Reading a Nanobody Interface One Replacement at a Time

A single glutamate, on a helix of the target, has a crowd of binder residues around it. The target is an OsmC family protein from Ligilactobacillus, and the binder is a nanobody. Both chains are numbered sequentially as shown.

Target sequence: MEDSFTKKLSEFDGFTNKKQVSVLYLVIIYSGGKIMSKYVVSSSLRNIGYQVGTQAGVHRFLIDEPVNLRGTDAGPNPVQYLLGAVNGCLAITAESVAKRQKLTLDKFDVRSVGNIARFEDGSSAVDHIKVTITFKADIEGQAKEDFLAETLKKCTVHKTLAPGVKFEFDFIQED

Starting binder sequence: EVQLVESGGGVVQPGGSLRLSCVASRITYGLLLMAWYRQTPGNQRDWLATISNSGSTSYADSVKGRFTVSRDNAKNTVYLQMNSLRPEDTALYYCRDRVGDYWGQGTLVTVSS

Predicted starting complex, target first:
């Protein structure tokens, strides 16, 4: 995931005027003293059951429901994509932390199980996610604890969900 | 912000046992990784043990086999059972929320001959 906003400024339309790029860069940086990144995802309901066509930049994927929930089973459902985002963020963050700490991460597998709570008003939510992380790295003791803590701390998706979703983490280190 | 309060410290004879408690309140993030440390005067805090909120544990070599970390998630409490205590275990003992980076104020353990 990209942390340098400066590299993205060169991709704006109007790059033929370097004075405009400089002014834009200053405005973005000065806006509250915080570098901000935006991600855009667009989705359209298709005329095929519950299929939802989704596009993120140049990437396209299908969101659906299983047949027993009256979908066409042509793609994962929204909850499965949520769990996939949790898993992917943890794995990407772990690799980034490992590189920064100069550790070789030989394996980092993430398995998530989400529990759906149903409420009296007919609504539902994922209220609990149990995450099992199986990893292999030549680390022990404090270095291992620092790596695991930093990974959990730096995962954007986990941090985003944690106020409303209870997380449990189980760690399994392989030899 | 998370508030951590340790208790259960005291004076104990060598070879004795003691159980420390760490009660958390004002929890905003979940107590995903809780750890115990200890500190002697003039030294850095030494890591002793960590427990995840699903029960995964790890221990420093210096205490492995003698100390056991556990937790009761319903009570937001983490415990450190210390057995076969030695004079060198005399220290101020802290609990820490590793992910939120919060510390308790510590509880004193004295192992006197």
């Amino acid at each position: 995931m990209e942390d340098s906003f400066t590299k993205k400024l060169s991709e704006f339309d109007g790059f033929t005027n370097k004075k405009q790029v400089s002014v834009l860069y200053l405005v973005i940086i000065y806006s509250g003293g915080k570098i901000m990144s935006k991600y855009v995802v667009s989705s359209s309901l298709r005329n095929i059951g519950y299929q939802v066509g989704t596009q993120a930049g140049v990437h396209r994927f299908l969101i659906d429901e299983p047949v027993n929930l009256r979908g066409t089973d042509a793609g994962p459902n929204p909850v499965q994509y949520l769990l996939g985002a949790v898993n992917g963020c943890l794995a990407i963050t772990a690799e980034s932390v490992a590189k920064r700490q100069k550790l070789t991460l030989d394996k980092f597998d993430v398995r998530s199980v989400g529990n759906i709570a149903r409420f009296e008003d007919g609504s539902s939510a994922v209220d609990h996610i149990k995450v099992t992380i199986t990893f292999k790295a030549d680390i022990e003791g404090q270095a291992k604890e620092d790596f695991l803590a930093e990974t959990l701390k730096k995962c954007t998706v986990h941090k985003t969900l944690a106020p409303g979703v209870k997380f449990e983490f189980d760690f399994i280190q392989e030899d | 912000e998370v508030q951590l309060v340790e208790s259960g410290g005291g004076v104990v004879q060598p070879g004795g046992s003691l159980r420390l408690s760490c009660v958390a309140s004002r929890i905003t993030y979940g107590l995903l990784l809780m750890a115990w440390y200890r500190q002697t005067p003039g030294n850095q805090r030494d890591w002793l043990a960590t427990i995840s909120n699903s029960g995964s544990t790890s221990y420093a070599d210096s205490v492995k086999g003698r100390f056991t970390v556990s937790r009761d998630n319903a009570k937001n409490t983490v415990y450190l059972q210390m057995n076969s205590l030695r004079p060198e275990d005399t220290a101020l003992y802290y609990c820490r929320d590793r992910v939120g980076d919060y510390w308790g104020q510590g509880t004193l353990v004295t192992v006197s001959s």

That glutamate is Glu145. At the start, the binder's Thr50 and Ser58 hydrogen-bond to it and Trp47 lies against it. Along the same helix, the target's Leu148, Ala149 and Leu152 form a greasy stretch that meets the binder's Leu32, Leu33 and Val99. Beside it runs a strand, Phe167 to Phe171, whose backbone is held by the binder's Ser52, Asn53, Ser54 and Ser56. The structures and the changes in binding described here are all computed; nobody has measured them. Each step makes one replacement in the best design so far, called the parent sequence.

Start with Leu33, in CDR1, which rests on the target's Leu148, Ala149, Leu152 and Phe171. The replacement is L33Y, a larger aromatic ring with a hydroxyl. True or false: L33Y makes the binder a weaker binder of the target? True, by prediction it becomes weaker, and the parent sequence stands. Tyr33 reaches Glu145 but loses Leu152, and Leu32 loses Leu152 too. A bulkier, more polar side chain probably suits this greasy stretch less well.

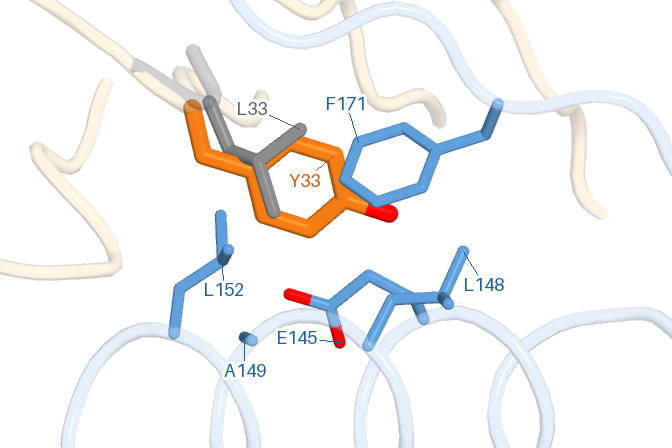
L33Y in close-up, with the old leucine in gray, the new tyrosine in orange and the target's Glu145, Leu148, Ala149, Leu152 and Phe171 in blue. Throughout, dashed lines are the polar contacts of just the one model drawn; the text follows the consensus of the predictions, so the two can differ.

Val99, in CDR3, sits against the target's Leu152 and Lys153. V99D puts a negative charge there. Does V99D strengthen how the binder holds onto the target? No, the predicted binding gets much weaker, so valine stays. The model finds no placement it can trust for this variant. An acid might have paired with Lys153, but the likelier story is that a charge is costly beside Leu152.

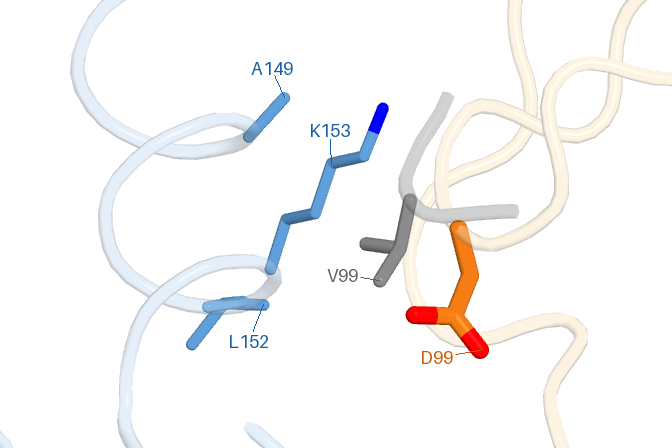
V99D in close-up, with the target's Ala149, Leu152 and Lys153.

Ser56, in CDR2, hydrogen-bonds to the target's Asp170 and to the backbone of Phe171. S56T keeps the hydroxyl and adds a methyl group. True or false: the S56T variant would outperform the parent sequence in binding the target? False, the two are predicted to tie, and the parent sequence is kept. Thr56 holds Asp170 but drops the Phe171 backbone, and a few neighboring contacts go as well. Those losses would suggest a worse result than the one predicted; the retained hydroxyl may be part of why it holds up.

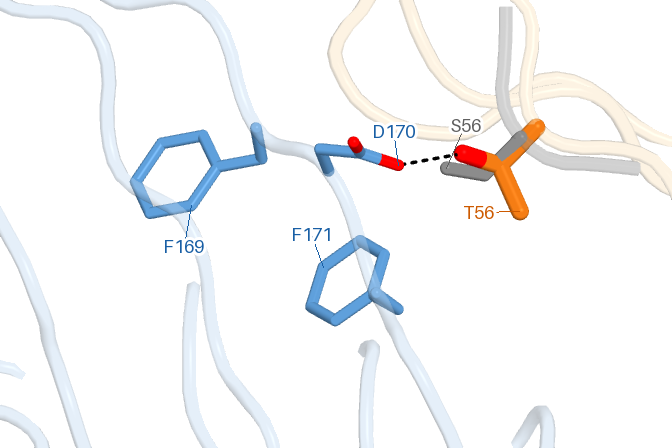
S56T in close-up, with the target's Phe169, Asp170 and Phe171.

Arg98, in CDR3, forms a salt bridge with the target's Asp146 and lies against Ala149. R98S trades that long, charged side chain for a short polar one. In terms of binding, is the R98S variant an improvement or a regression over the parent sequence? An improvement, according to the prediction, and R98S is carried forward. Ser98 hydrogen-bonds to Glu145, while the binder's Arg96 takes up a salt bridge with Asp146. The charge pairing is thus replaced from nearby, which may be why losing Arg98 costs so little.

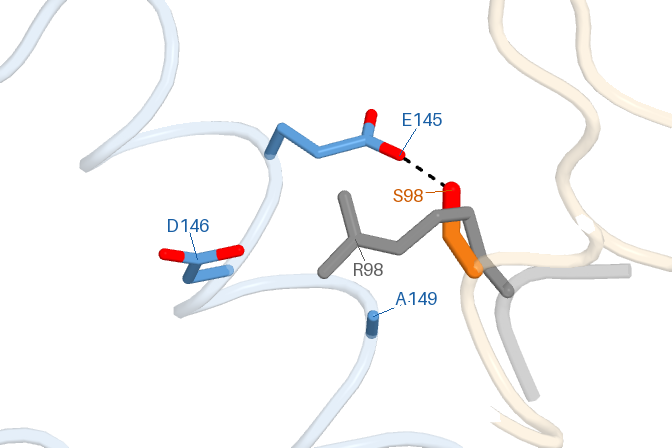
R98S in close-up, with the target's Glu145, Asp146 and Ala149.

Back to Leu33, now touching the target's Leu148, Ala149 and Phe171. L33T is smaller and carries a hydroxyl. Should L33T be considered a gain-of-binding variant? No, it is predicted to lose binding, and by a wide margin; leucine remains. No reliable pose emerges. Threonine probably offers too little greasy surface to this part of the helix.

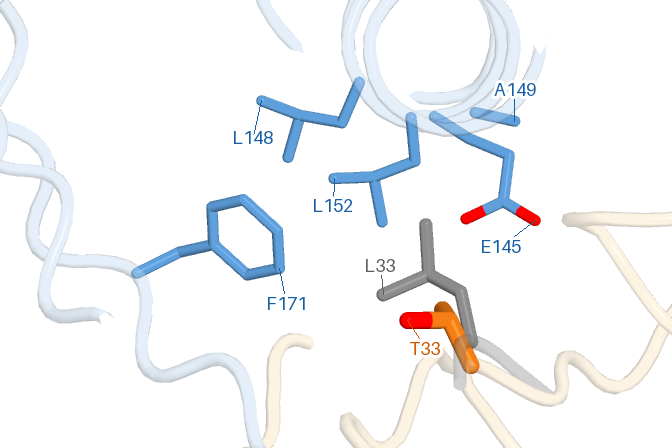
L33T in close-up, laid onto the earlier design's pose, with the target's Glu145, Leu148, Ala149, Leu152 and Phe171.

Asn53, in CDR2, hydrogen-bonds to the backbone of the target's Phe167 and Phe169 and lies against Glu168. N53L has a similar size but no polar group. Label the N53L variant as gain, loss, or neutral with respect to binding. Loss, and a large one in the prediction; the parent sequence is unchanged. The modelled complex is too uncertain to read contacts from. Leucine's side chain cannot hydrogen-bond, so the hold on the strand's backbone is presumably lost.

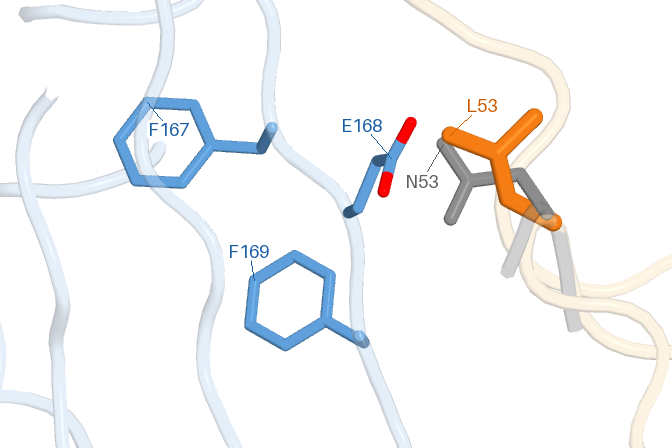
N53L in close-up, with the target's Phe167, Glu168 and Phe169.

Val99 in the current parent touches the target's Ala149, Leu152 and Lys153. V99I adds just one carbon. True or false: V99I makes the binder a weaker binder of the target? True, it is predicted to become much weaker, and valine is retained. Yet Ile99 touches the same three residues, so the contacts do not explain the fall. A tight fit that resents even one more carbon is possible, but only a guess.

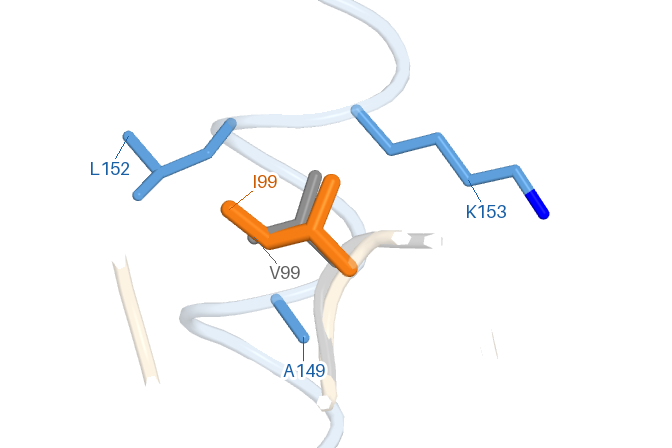
V99I in close-up, with the target's Ala149, Leu152 and Lys153.

Asn53 still holds the backbone of the target's Phe167 and Phe169, next to Glu168. N53D keeps the size and polarity but brings a negative charge. Does N53D strengthen how the binder holds onto the target? No, binding is predicted to get far weaker, and asparagine stays. The variant yields no dependable pose. Repulsion between the new acid and Glu168 is a plausible cause.

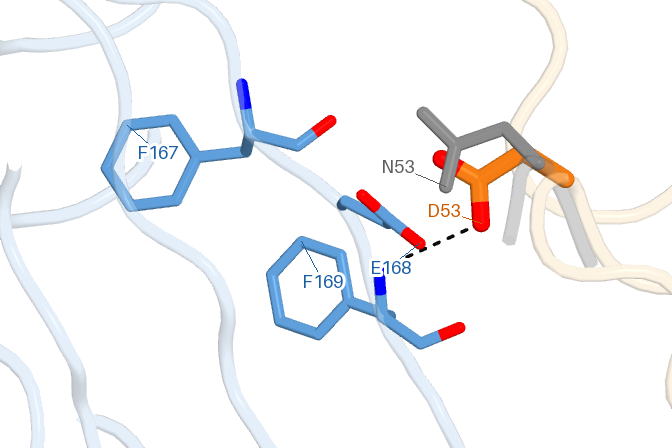
N53D in close-up, with the target's Phe167, Glu168 and Phe169.

At Val99, with the target's Ala149, Leu152 and Lys153 around it, V99W installs a large aromatic side chain. True or false: the V99W variant would outperform the parent sequence in binding the target? False, it is expected to underperform badly, and the parent sequence stands. The model cannot settle on how this variant would sit. Tryptophan is greasy enough, so its size is the likelier problem.

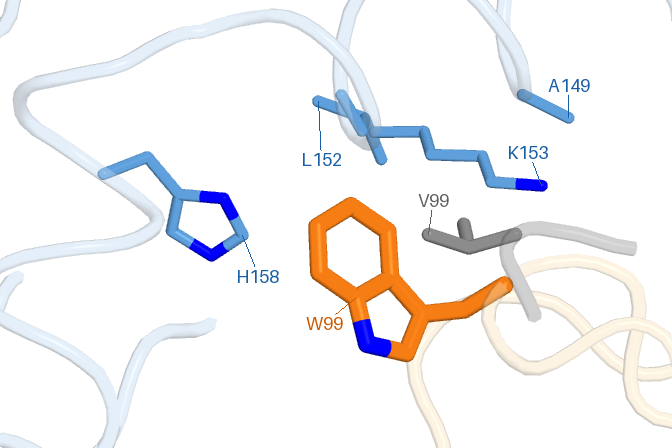
V99W in close-up, with the target's Ala149, Leu152, Lys153 and His158.

Ala35, at the end of CDR1, only grazes the target's Glu145. A35G removes its one side-chain carbon. In terms of binding, is the A35G variant an improvement or a regression over the parent sequence? An improvement, and a large one as predicted, so A35G joins the parent sequence. Gly35 itself still only grazes Glu145, while Leu33 newly touches that residue. This small change in contacts hardly accounts for the size of the gain; the smaller residue may let its neighbors settle better.

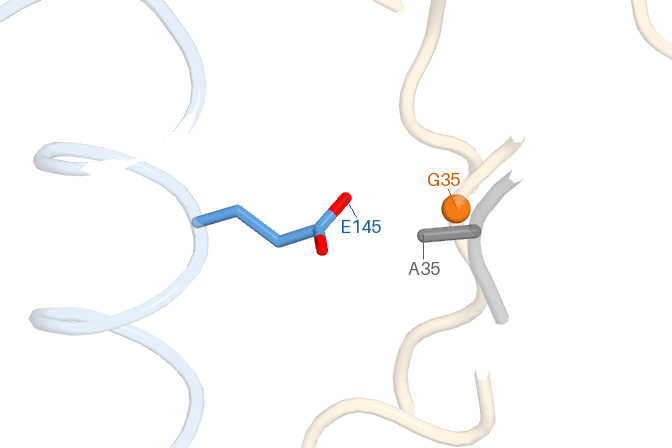
A35G in close-up, with the target's Glu145.

Arg96, in CDR3, forms salt bridges with the target's Glu145 and Asp146. R96T swaps it for a short, uncharged side chain. Should R96T be considered a gain-of-binding variant? No, the prediction is a heavy loss, and arginine is kept. No pose can be relied on. Threonine cannot pair with two acids as a positive charge can, which probably matters here.

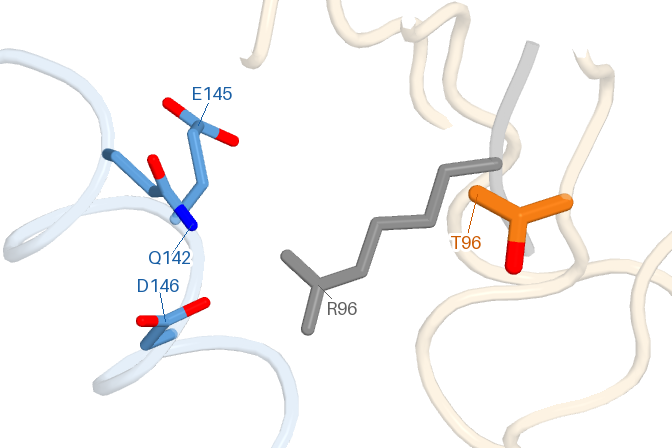
R96T in close-up, with the target's Gln142, Glu145 and Asp146.

Leu32, in CDR1, bridges the target's helix and strand by touching Leu152 and Phe169. L32N is polar where leucine is greasy. Label the L32N variant as gain, loss, or neutral with respect to binding. Loss, again large in the prediction, and leucine remains. The modelled placement is not trustworthy. A polar amide is likely a poor partner for Leu152 and Phe169.

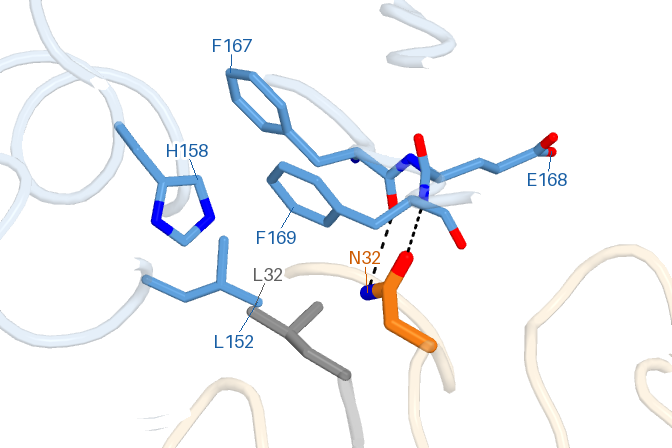
L32N in close-up, with the target's Leu152, His158, Phe167, Glu168 and Phe169.

L32V is the milder test at this position: still greasy, but smaller, and facing the same Leu152 and Phe169 of the target. True or false: L32V makes the binder a weaker binder of the target? True, much weaker by prediction, so the parent sequence does not change. Val32 keeps both contacts. Elsewhere the binder's Tyr37 loses its hydrogen bond to Glu145, while Ser58 gains one. Valine may fill the space less fully, but the contacts alone do not explain so large a drop.

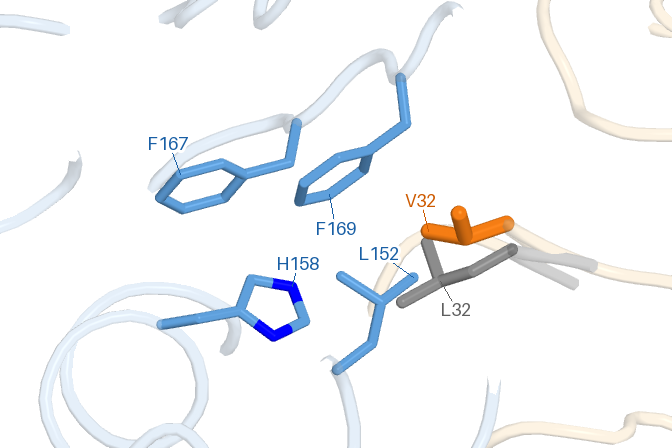
L32V in close-up, with the target's Leu152, His158, Phe167 and Phe169.

Thr50, in CDR2, hydrogen-bonds to the target's Glu145 and lies against it. T50R offers that acid a long, positively charged partner. Does T50R strengthen how the binder holds onto the target? No, binding is predicted to get weaker, and threonine stays. Arg50 does form a salt bridge with Glu145, but it also comes close to the target's Lys144, and Tyr37 loses its contacts with Glu145. The nearby like charge probably offsets the new bridge.

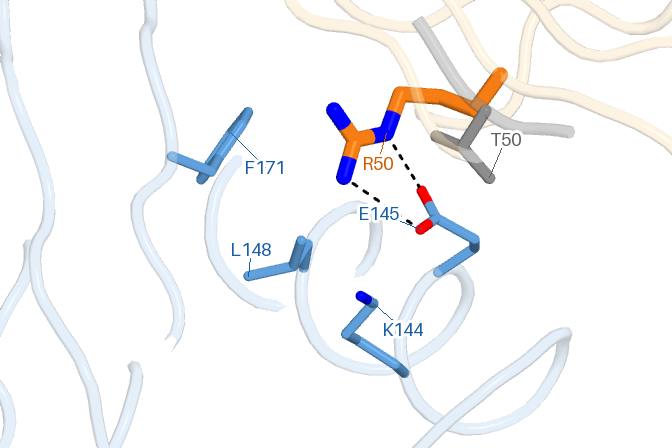
T50R in close-up, with the target's Lys144, Glu145, Leu148 and Phe171.

Ser52, in CDR2, hydrogen-bonds to the backbone of the target's Phe169 and touches Phe171. S52L is larger and greasy. True or false: the S52L variant would outperform the parent sequence in binding the target? False, it is predicted to underperform, and serine is kept. Leu52 still touches Phe171 but gives up the hydrogen bond to Phe169, and Ser56 loses its own to the Phe171 backbone. More grease seems not to repay the lost polar hold.

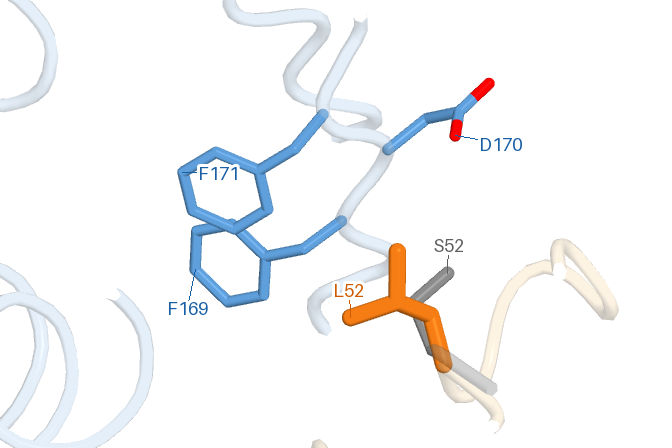
S52L in close-up, with the target's Phe169, Asp170 and Phe171.

Ser56 in this parent hydrogen-bonds to the backbone of the target's Phe171. S56R is long and positively charged. In terms of binding, is the S56R variant an improvement or a regression over the parent sequence? A regression, in the prediction, and the parent sequence stays as it was. Arg56 gains a salt bridge with Glu145 and touches Phe171, but loses the backbone hydrogen bond and sits near Lys144. As at position 50, the like charge may undercut the new bridge.

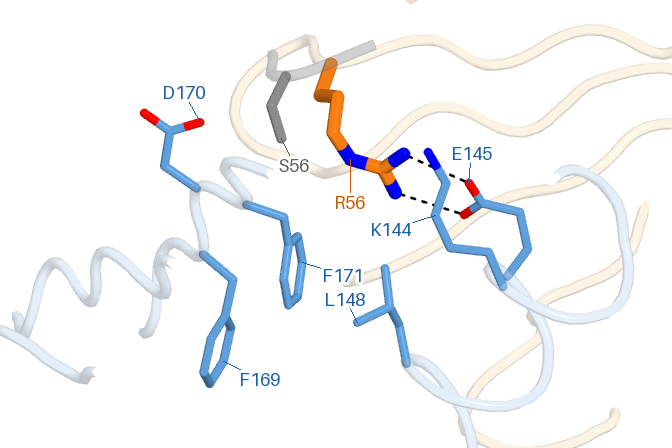
S56R in close-up, with the target's Lys144, Glu145, Leu148, Phe169, Asp170 and Phe171.

Ser54, in CDR2, uses its side chain to hydrogen-bond to the backbone of the target's Phe169 and Asp170. S54G takes that side chain away. Should S54G be considered a gain-of-binding variant? Yes, it is predicted to gain binding, and S54G is carried forward. Gly54 bonds to Phe169 backbone to backbone. Nearby, the backbones of Gly55 and Ser56 and the side chain of Ser52 all gain hydrogen bonds to Asp170. Glycine's flexibility may let the loop settle closer to the strand.

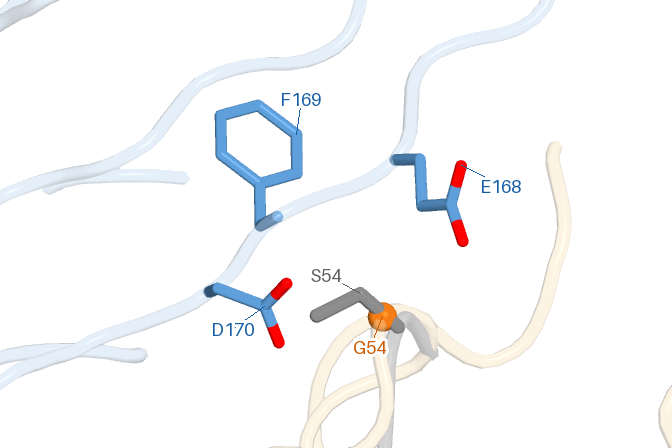
S54G in close-up, with the target's Glu168, Phe169 and Asp170.

Ser98 hydrogen-bonds to the target's Glu145. S98R restores the arginine of the starting sequence, now alongside Gly35 and Gly54. Label the S98R variant as gain, loss, or neutral with respect to binding. Loss, and a large one by prediction, so serine stays. Arg98 recovers its salt bridge with Asp146 and touches Ala149, but the hydrogen bond to Glu145 goes, and both Leu33 and Tyr37 lose contact with Glu145. With Arg96 already serving the acids, a second arginine is probably surplus bulk.

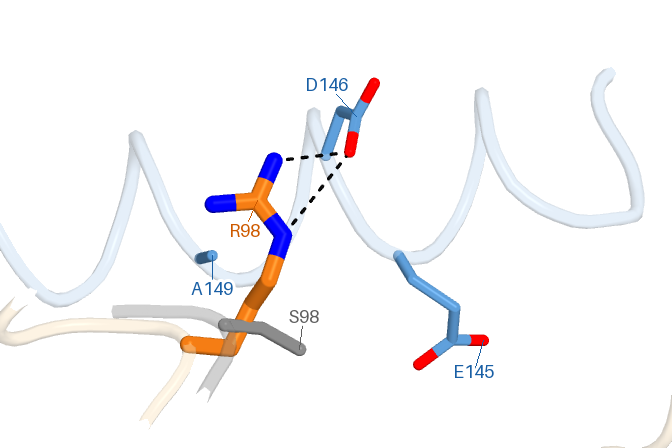
S98R in close-up, with the target's Glu145, Asp146 and Ala149.

The overall best design is therefore the starting sequence with R98S, A35G and S54G, predicted to bind far better than the start, with a confidently modelled interface.

Final binder sequence: EVQLVESGGGVVQPGGSLRLSCVASRITYGLLLMGWYRQTPGNQRDWLATISNGGSTSYADSVKGRFTVSRDNAKNTVYLQMNSLRPEDTALYYCRDSVGDYWGQGTLVTVSS

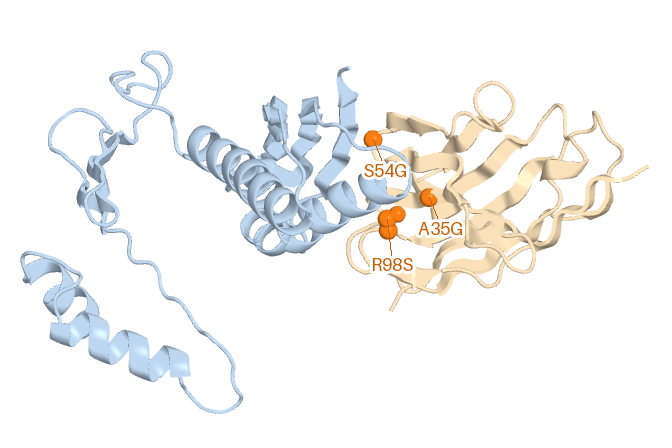
The whole final complex, with the target in pale blue, the binder in pale orange and the side chains that differ from the start as orange spheres.

What does this target want from a binder? The predictions favor leucine at 32 and 33 and valine at 99 against the greasy face of the helix. Polar or charged substitutes fare worse there, and so do the greasy alternatives tried at 32 and 99, even where contacts survive. Asparagine at 53 suits the strand's backbone; neither a greasy nor an acidic stand-in does. Arginine at 96 answers Glu145 and Asp146, with a small polar serine beside it at 98. Around the strand and Glu145, small hydroxyl side chains are favored at 50, 52 and 56, where serine and threonine tie at 56. Long positive side chains at 50 and 56 are best avoided, since they approach Lys144. Glycine is favored at 35 and 54, though at 35 the reason remains unclear.